Scientist: A glutamate sits in an acidic loop of our target, a putative pterin-4-alpha-carbinolamine dehydratase from Pseudomonadota, and a nanobody design faces it. Both chains are numbered sequentially, with no antibody scheme.

The target is: MDDTRLKPEELNDALTAREGWALAEDETAITRDFKFADFREAFAFMSECALAAERLDHHPSWNNVYNRVGVSLTTHSSGGVSARDIEMSKIMDAAARRYGI

The starting nanobody is: QVQLQESGGGVVGPGGSLRLACAFSGRTNSLYNIAWFRQTPGEERDFVAAINLRYDITSYGDFVEGRFTITRDNAKNTVNLQMNFLKPEDTADYYCAAQLYSTGSTGGRYWGQGTQVTVSS

Computed backbone of the complex, before any changes:
């Protein structure tokens, strides 16, 4: 389990590969907003991601309004973005692809 | 609101070189990364190279190793991709993309229109 804050090079590589994710201005978190067709899809997405977050023992800070899910990932113990955040982002992207996102 | 314009594409023989440029303008104060991607018809975009504008950190896709160099020209607000030892496999549409820091509901990636590179015998 790697909670170490990514070095700038590692973070840049990871974010270049993760279209849709943006770096916060203070560089401590990555964020993405997902927009689904309706609440059913948004809730299904969140439910799948919640199970994955439990398996990783790494949980997003997120919100949901109807068909939108806003996500922020950070590793508090590292003070920034770690490999665990990148892994969670990959899982969330994969889950969203089921809905054409 | 970031605008990107690629240039420098063209036709070249195997082993040849091309220099692509990505000119960026607009609201660039949150811009932290410029990347090059390439795409052939029917395939997903492949990562080519990136430069972080805050730290000048560069990275390259696995297939590039040693052949391409990404550099920044601050005077012209451009990022350049020097492509050497070109192979037919490098034939693709090349796109530059800008990444901006998230500021609440703003941020994300902006794409240019692309420039064609053709490597033919």

How do they meet?

Colleague: Every structure and binding change here is a computed prediction, not a measurement. That glutamate, target Glu27, forms a salt bridge with binder Arg54 and hydrogen bonds with binder Tyr55 and Tyr101. The nanobody's CDR3 follows the target loop, while CDR2 also covers the helical stretch from target Pro8 onward. Each mutant carries swaps in the binder and is compared with the parent, the best design so far.

Scientist: Take Q99M/L100Y, in CDR3. Gln99 only grazes target Leu15, Thr16 and Trp21, and Leu100 grazes target Ala22. What happens?

Colleague: The modelled interface is about unchanged, so the parent stays. Binder Phe37 gains contact with target Thr16, but both new side chains still only skim the target, which may be why they matter little.

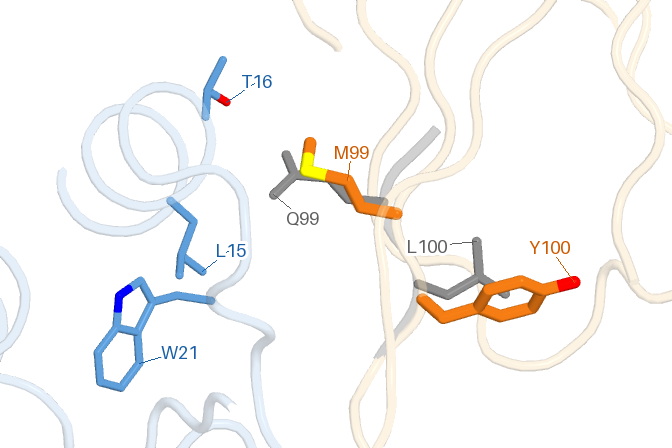
Q99M/L100Y, with old side chains in gray, new ones in orange, and target Leu15, Thr16 and Trp21 in blue. Only one of the repeated predictions is pictured each time, with dashes for its possible hydrogen bonds; only those that persist from model to model count as bonds in the text.

Scientist: And Y101R/S102M? Tyr101 lies against target Leu23, Ala24, Glu25 and Glu27. Ser102 bonds backbone to backbone with target Leu23 and hydrogen-bonds to target Thr31.

Colleague: The modelled interface deteriorates sharply, and no reliable pose emerges. Arginine might seem suited to an acidic loop, but charge may not replace a ring's packing. Either swap could be responsible.

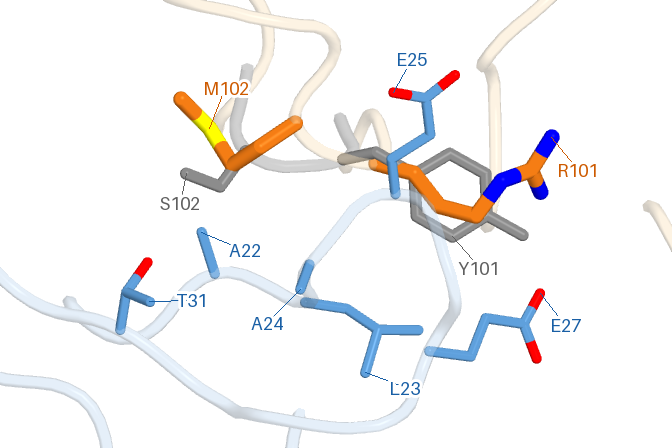
Y101R/S102M beside target Ala22 to Glu25, Glu27 and Thr31.

Scientist: What about Y55F/G108I? Tyr55 rests on target Pro8 besides bonding to Glu27, and Gly108 in CDR3 brushes target Ala22.

Colleague: There is a large deterioration, with no trustworthy placement of the nanobody. One swap removes a hydroxyl and the other restricts a flexible backbone, but there are no contacts to show which matters.

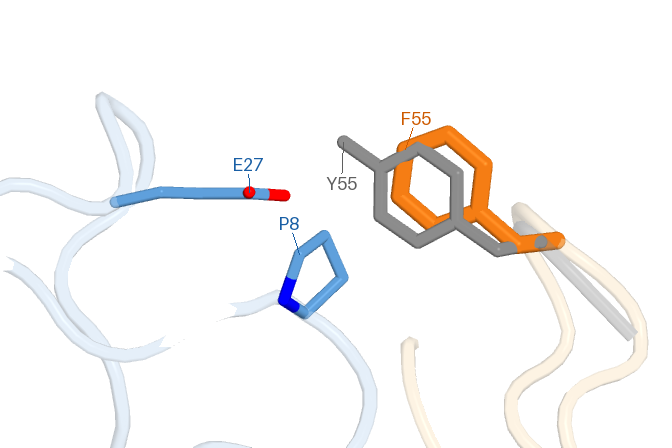
Y55F with target Pro8 and Glu27.

Scientist: In Y32K/I57S, Tyr32 of CDR1 starts against target Leu23, and Ile57 of CDR2 against target Pro8 and Glu9. How does that fare?

Colleague: The modelled interface deteriorates greatly, leaving the pose uncertain. Both swaps trade packing surface for a more polar side chain, which plausibly loosens the fit on loop and helix together.

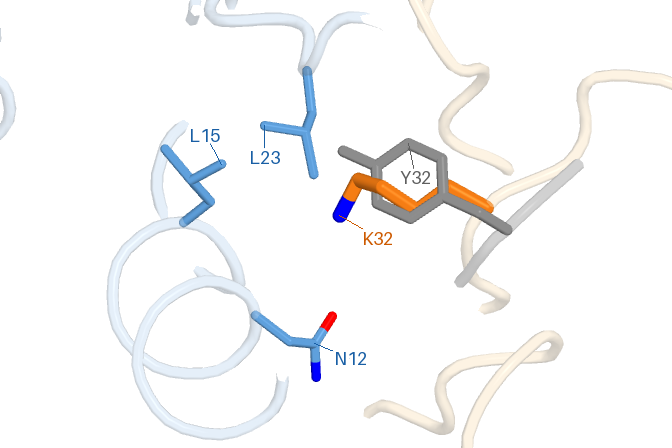
Y32K near target Asn12, Leu15 and Leu23.

Scientist: And I57T/S102A? Again, Ile57 touches target Pro8 and Glu9, and Ser102 bonds to target Leu23 and Thr31.

Colleague: The modelled interface improves, and this mutant becomes the parent. Thr57 still touches Glu9, while Ala102 keeps the backbone bond to Leu23 and gives up Thr31. Binder Asn33 gains a hydrogen bond to target Asn12, and binder Arg109 settles against target Thr16. The serine hydroxyl seems dispensable, though neither swap alone can take the credit.

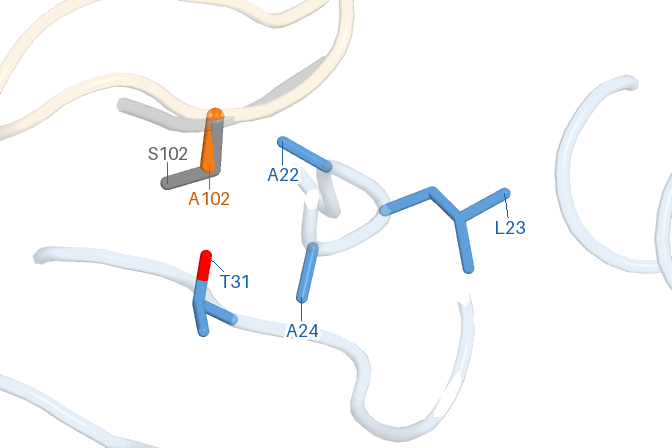
S102A with target Ala22, Leu23, Ala24 and Thr31.

Scientist: What of Q99K/G108K? In this parent Gln99 hydrogen-bonds to target Thr16, and Gly108 just reaches target Ala22.

Colleague: The modelled interface deteriorates severely, with no dependable pose. Lysine cannot accept a hydrogen bond as glutamine can and may fit poorly at 99, but that is a guess from a paired change.

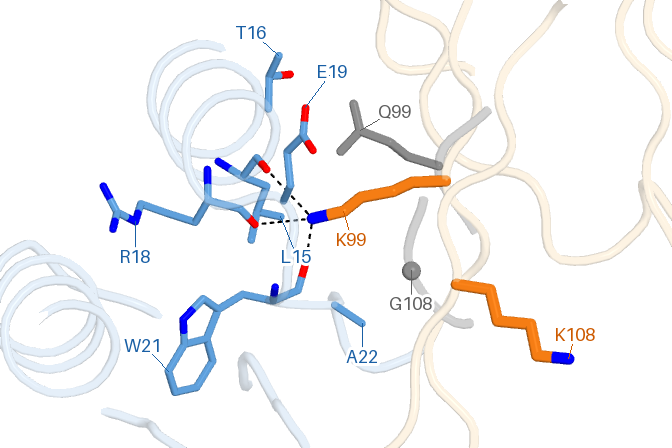
Q99K/G108K with target Leu15, Thr16, Arg18, Glu19, Trp21 and Ala22.

Scientist: T57R/S59H changes CDR2 where Thr57 meets target Glu9 and Ser59 hydrogen-bonds to target Asp13. What follows?

Colleague: A deterioration of the modelled interface. His59 preserves the bond to Asp13, but Arg57 hardly reaches Glu9 and makes no salt bridge. A compact side chain probably sits better against this helix.

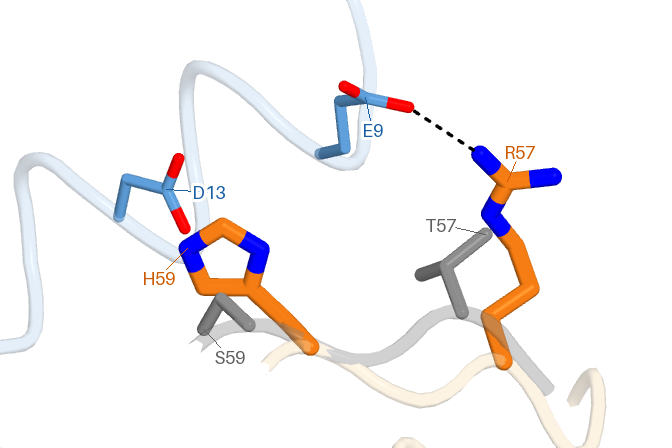
T57R/S59H opposite target Glu9 and Asp13.

Scientist: How about Y55G/Y101R? Both tyrosines bond to target Glu27, with Tyr55 on target Pro8 and Tyr101 along the loop.

Colleague: Here the modelled interface deteriorates badly, and the nanobody cannot be placed with confidence. Removing both rings probably strips too much packing from around Glu27.

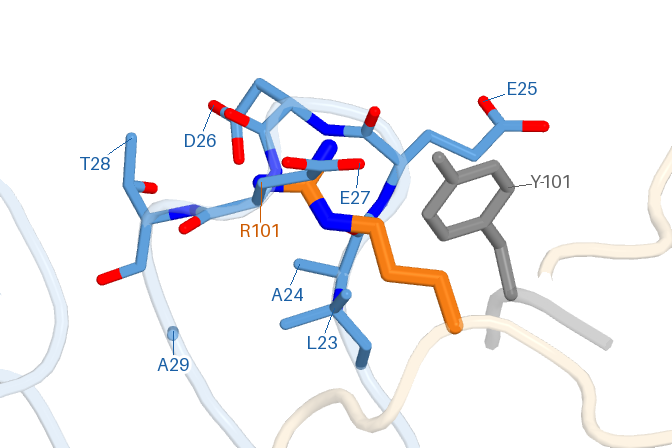
Y101R laid onto the earlier design's pose, with target Leu23 through Ala29.

Scientist: And Y55F/A102H? Tyr55 contacts target Pro8 and Glu27, and Ala102 pairs with the backbone of target Leu23.

Colleague: The deterioration is large, and no convincing pose appears. Histidine might disturb the backbone pairing. Y55F is also suspect, since both mutants carrying it fare badly, but neither isolates it.

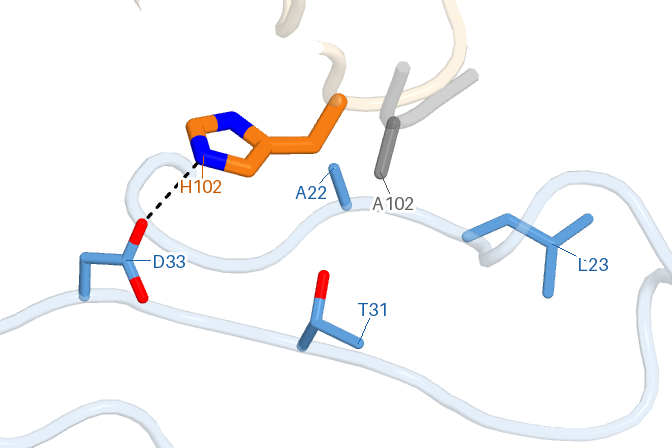
A102H with target Ala22, Leu23, Thr31 and Asp33.

Scientist: Consider Y101L/A102M, where Tyr101 covers the target loop and bonds to Glu27, and Ala102 pairs with target Leu23.

Colleague: The modelled interface deteriorates. Leu101 keeps the packing but loses the Glu27 bond, and binder Trp111 loses a hydrogen bond to target Glu19. Met102 lies on target Ala22 and Leu23, with backbone bonds to Leu23 and Glu25. Methionine can evidently fit, so the lost hydrogen bonds are the likelier cost.

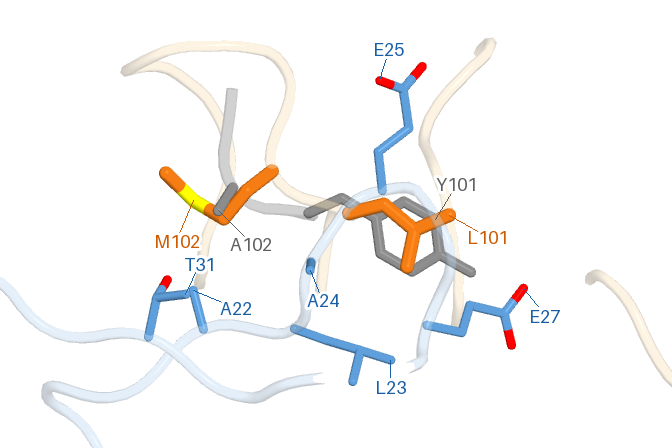
Y101L/A102M beside target Ala22 to Glu25, Glu27 and Thr31.

Scientist: What does N52T/G108K do? Asn52 in CDR2 has only a glancing contact with target Asn12, as Gly108 has with target Ala22.

Colleague: It improves the modelled interface, and both swaps pass into the parent. Thr52 sits against Asn12, perhaps helped by its methyl group, while Lys108 has no lasting target contact. Binder Tyr32 gains target Leu15, binder Thr57 gains target Pro8, and binder Arg54 bonds to the backbone of target Glu25. Meanwhile binder Tyr101 leaves target Ala24, and binder Tyr55 leaves Pro8 and Glu27, so its hydrogen bond appears optional here. Either swap could drive this resettling.

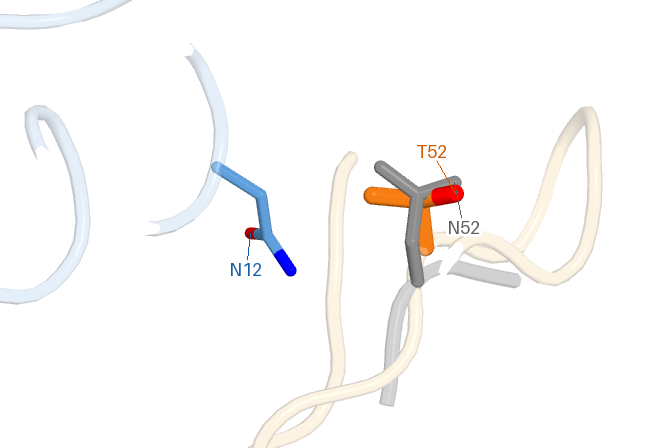
N52T with target Asn12.

Scientist: And L31I/R109Y? Binder Leu31, in CDR1, has no stable target contact. Arg109, in CDR3, bonds to the backbone of target Thr16 and forms a salt bridge with target Glu19.

Colleague: With those, the modelled interface deteriorates. Tyr109 touches target Ala17 and Glu19 and bonds to the Ala17 backbone, while binder Tyr32 and Phe37 gain contacts. Those gains apparently fail to repay the lost salt bridge.

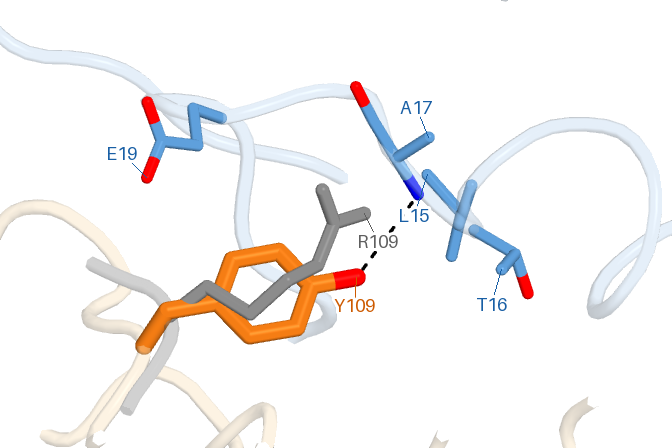
R109Y with target Leu15, Thr16, Ala17 and Glu19.

Scientist: What about R54E/G104R? Arg54 forms salt bridges with target Glu25 and Glu27, while Gly104 in CDR3 has no consistent partner.

Colleague: The modelled interface deteriorates steeply, without a credible pose. Repulsion between the new glutamate and the acidic loop is a natural explanation, although Arg104 may contribute.

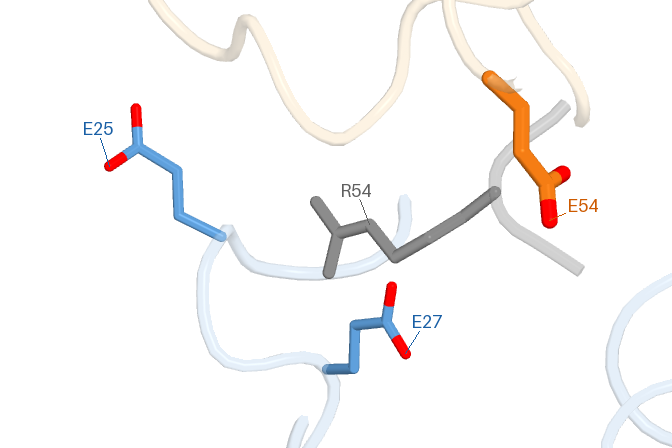
R54E facing target Glu25 and Glu27.

Scientist: And D56G/T106S? Asp56 in CDR2 makes no regular contact, and Thr106 in CDR3 skims target Gly20.

Colleague: The modelled interface holds about level, and the parent is kept. Binder Asn33 gains a hydrogen bond to target Thr16, and binder Gln99 one to the backbone of target Arg18. The swapped positions remain peripheral, which probably explains the tolerance.

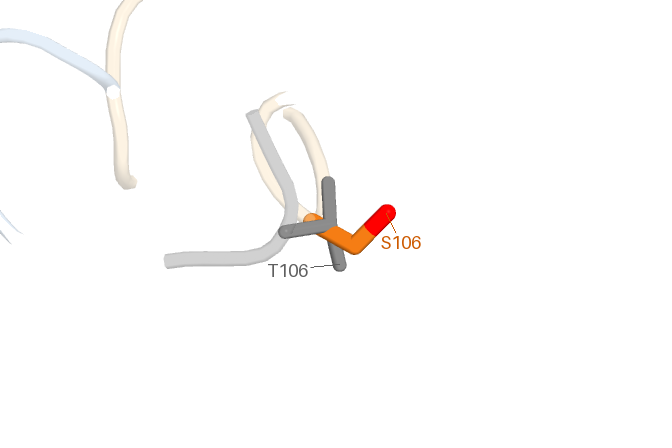
T106S, with no target residue close enough to draw.

Scientist: In Y32N/T57N, Tyr32 starts on target Leu15 and Leu23, and Thr57 on target Pro8 and Glu9. What is the result?

Colleague: The modelled interface deteriorates. Asn32 scarcely reaches Leu23, and Asn57 keeps only Glu9. Binder Asn33, Ser59 and Gln99 lose hydrogen bonds to the helix, despite gains that include a salt bridge from binder Arg45 to target Glu19. A small amide is probably a poor cover for the leucines.

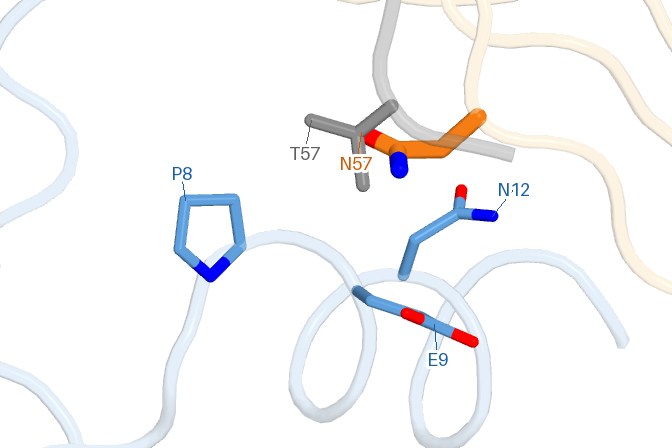
T57N with target Pro8, Glu9 and Asn12.

Scientist: How does S105G/R109Y fare? Ser105 in CDR3 lacks a steady partner, and Arg109 holds target Thr16 and Glu19.

Colleague: This mutant's modelled interface deteriorates too. Tyr109 leans on Glu19 without the salt bridge or the Thr16 bond. That loss seems to outweigh a new bond from binder Tyr32 to the backbone of target Asn12.

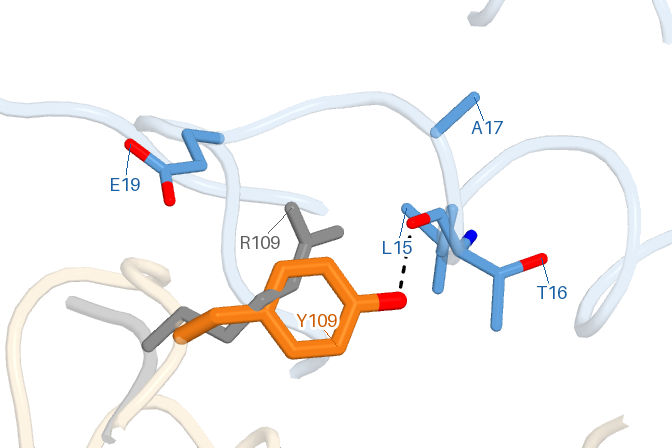
R109Y beside target Leu15, Thr16, Ala17 and Glu19.

Scientist: And R54Q/R109S? Arg54 pairs with target Glu25 and Glu27, and Arg109 with target Glu19.

Colleague: The modelled interface deteriorates drastically, and the pose is unresolved. Neutral side chains cannot make those salt bridges, so the nanobody likely loses its anchors at both ends of the loop.

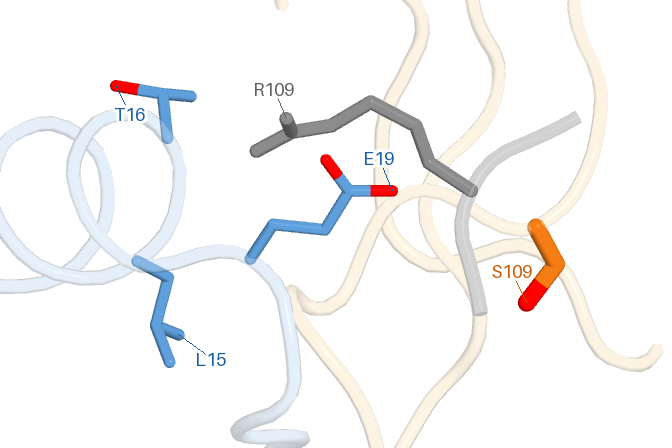
R109S laid onto the earlier design's pose, with target Leu15, Thr16 and Glu19.

Scientist: What about S59I/R109Y? Ser59 hydrogen-bonds to target Asp13, and Arg109 again engages target Thr16 and Glu19.

Colleague: The modelled interface deteriorates by a wide margin. Ile59 touches target Glu9, Asn12 and Asp13 but loses the hydrogen bond. Tyr109 trades its salt bridge for contacts with target Ala17, and binder Tyr32 and Phe37 add contacts. The drop exceeds those of the other R109Y mutants, suggesting that a greasy residue suits this polar helix face poorly.

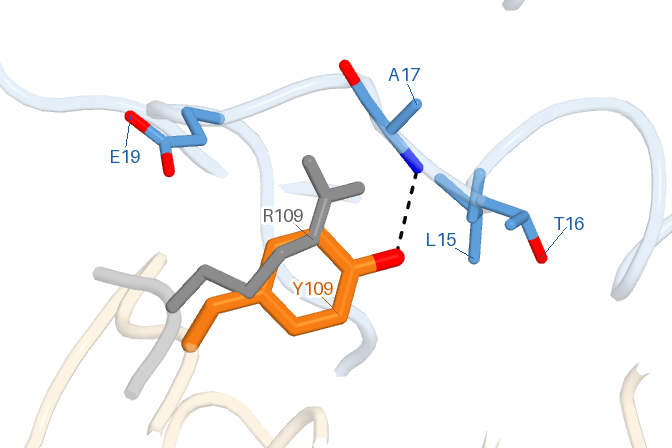
R109Y near target Leu15, Thr16, Ala17 and Glu19.

Scientist: And Y32E/A50Q? Tyr32 covers target Leu15 and Leu23, and Ala50 in CDR2 lightly touches target Asn12 and Thr16.

Colleague: A major deterioration follows, with no reliable pose. Glutamate would put charge against the leucines, and glutamine may crowd the helix, but their effects cannot be separated.

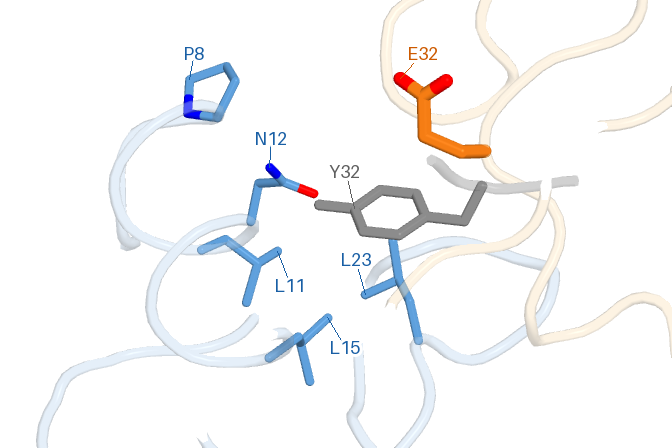
Y32E with target Pro8, Leu11, Asn12, Leu15 and Leu23.

Scientist: Which design comes out best overall?

Colleague: The one carrying N52T/I57T/S102A/G108K. Its modelled interface improves greatly over the start, though the predicted structure of that interface is only moderately confident.

Its sequence is: QVQLQESGGGVVGPGGSLRLACAFSGRTNSLYNIAWFRQTPGEERDFVAAITLRYDTTSYGDFVEGRFTITRDNAKNTVNLQMNFLKPEDTADYYCAAQLYATGSTGKRYWGQGTQVTVSS

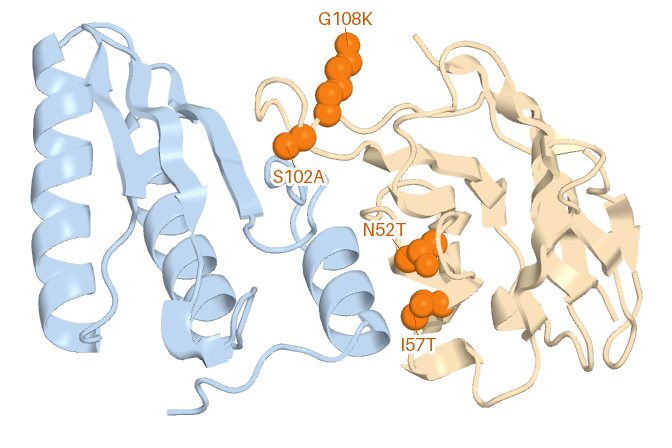
The whole final complex, with the target pale blue, the binder pale orange and side chains that differ from the start as orange spheres.

Scientist: So what does this target want from a binder?

Colleague: Since the swaps come in pairs, each position's preference is an inference. At the acidic loop, the predictions favor arginine at binder 54 for target Glu25 and Glu27, and at binder 109 for target Glu19. They favor tyrosine at 32 to cover target Leu15 and Leu23, and at 101 to lie along the loop and bond to Glu27. At 102 the backbone pairs with Leu23, and alanine suffices.

Along the helix they favor compact side chains: threonine at binder 52 against target Asn12, threonine at 57 against target Pro8 and Glu9, and serine at 59 for target Asp13. Binder Asn33, Phe47 and Gln99 complete that face.

They disfavor neutralizing or reversing the arginines, replacing the rings at 32 and 101, and putting a hydrophobic residue at 59. Tyr55 is safest kept, although the final contacts do not explain why. Nor do they reward positive charge merely for being near an acid, as the mutants with arginine at 57 or 101 suggest: a side chain also has to fit the surface it meets.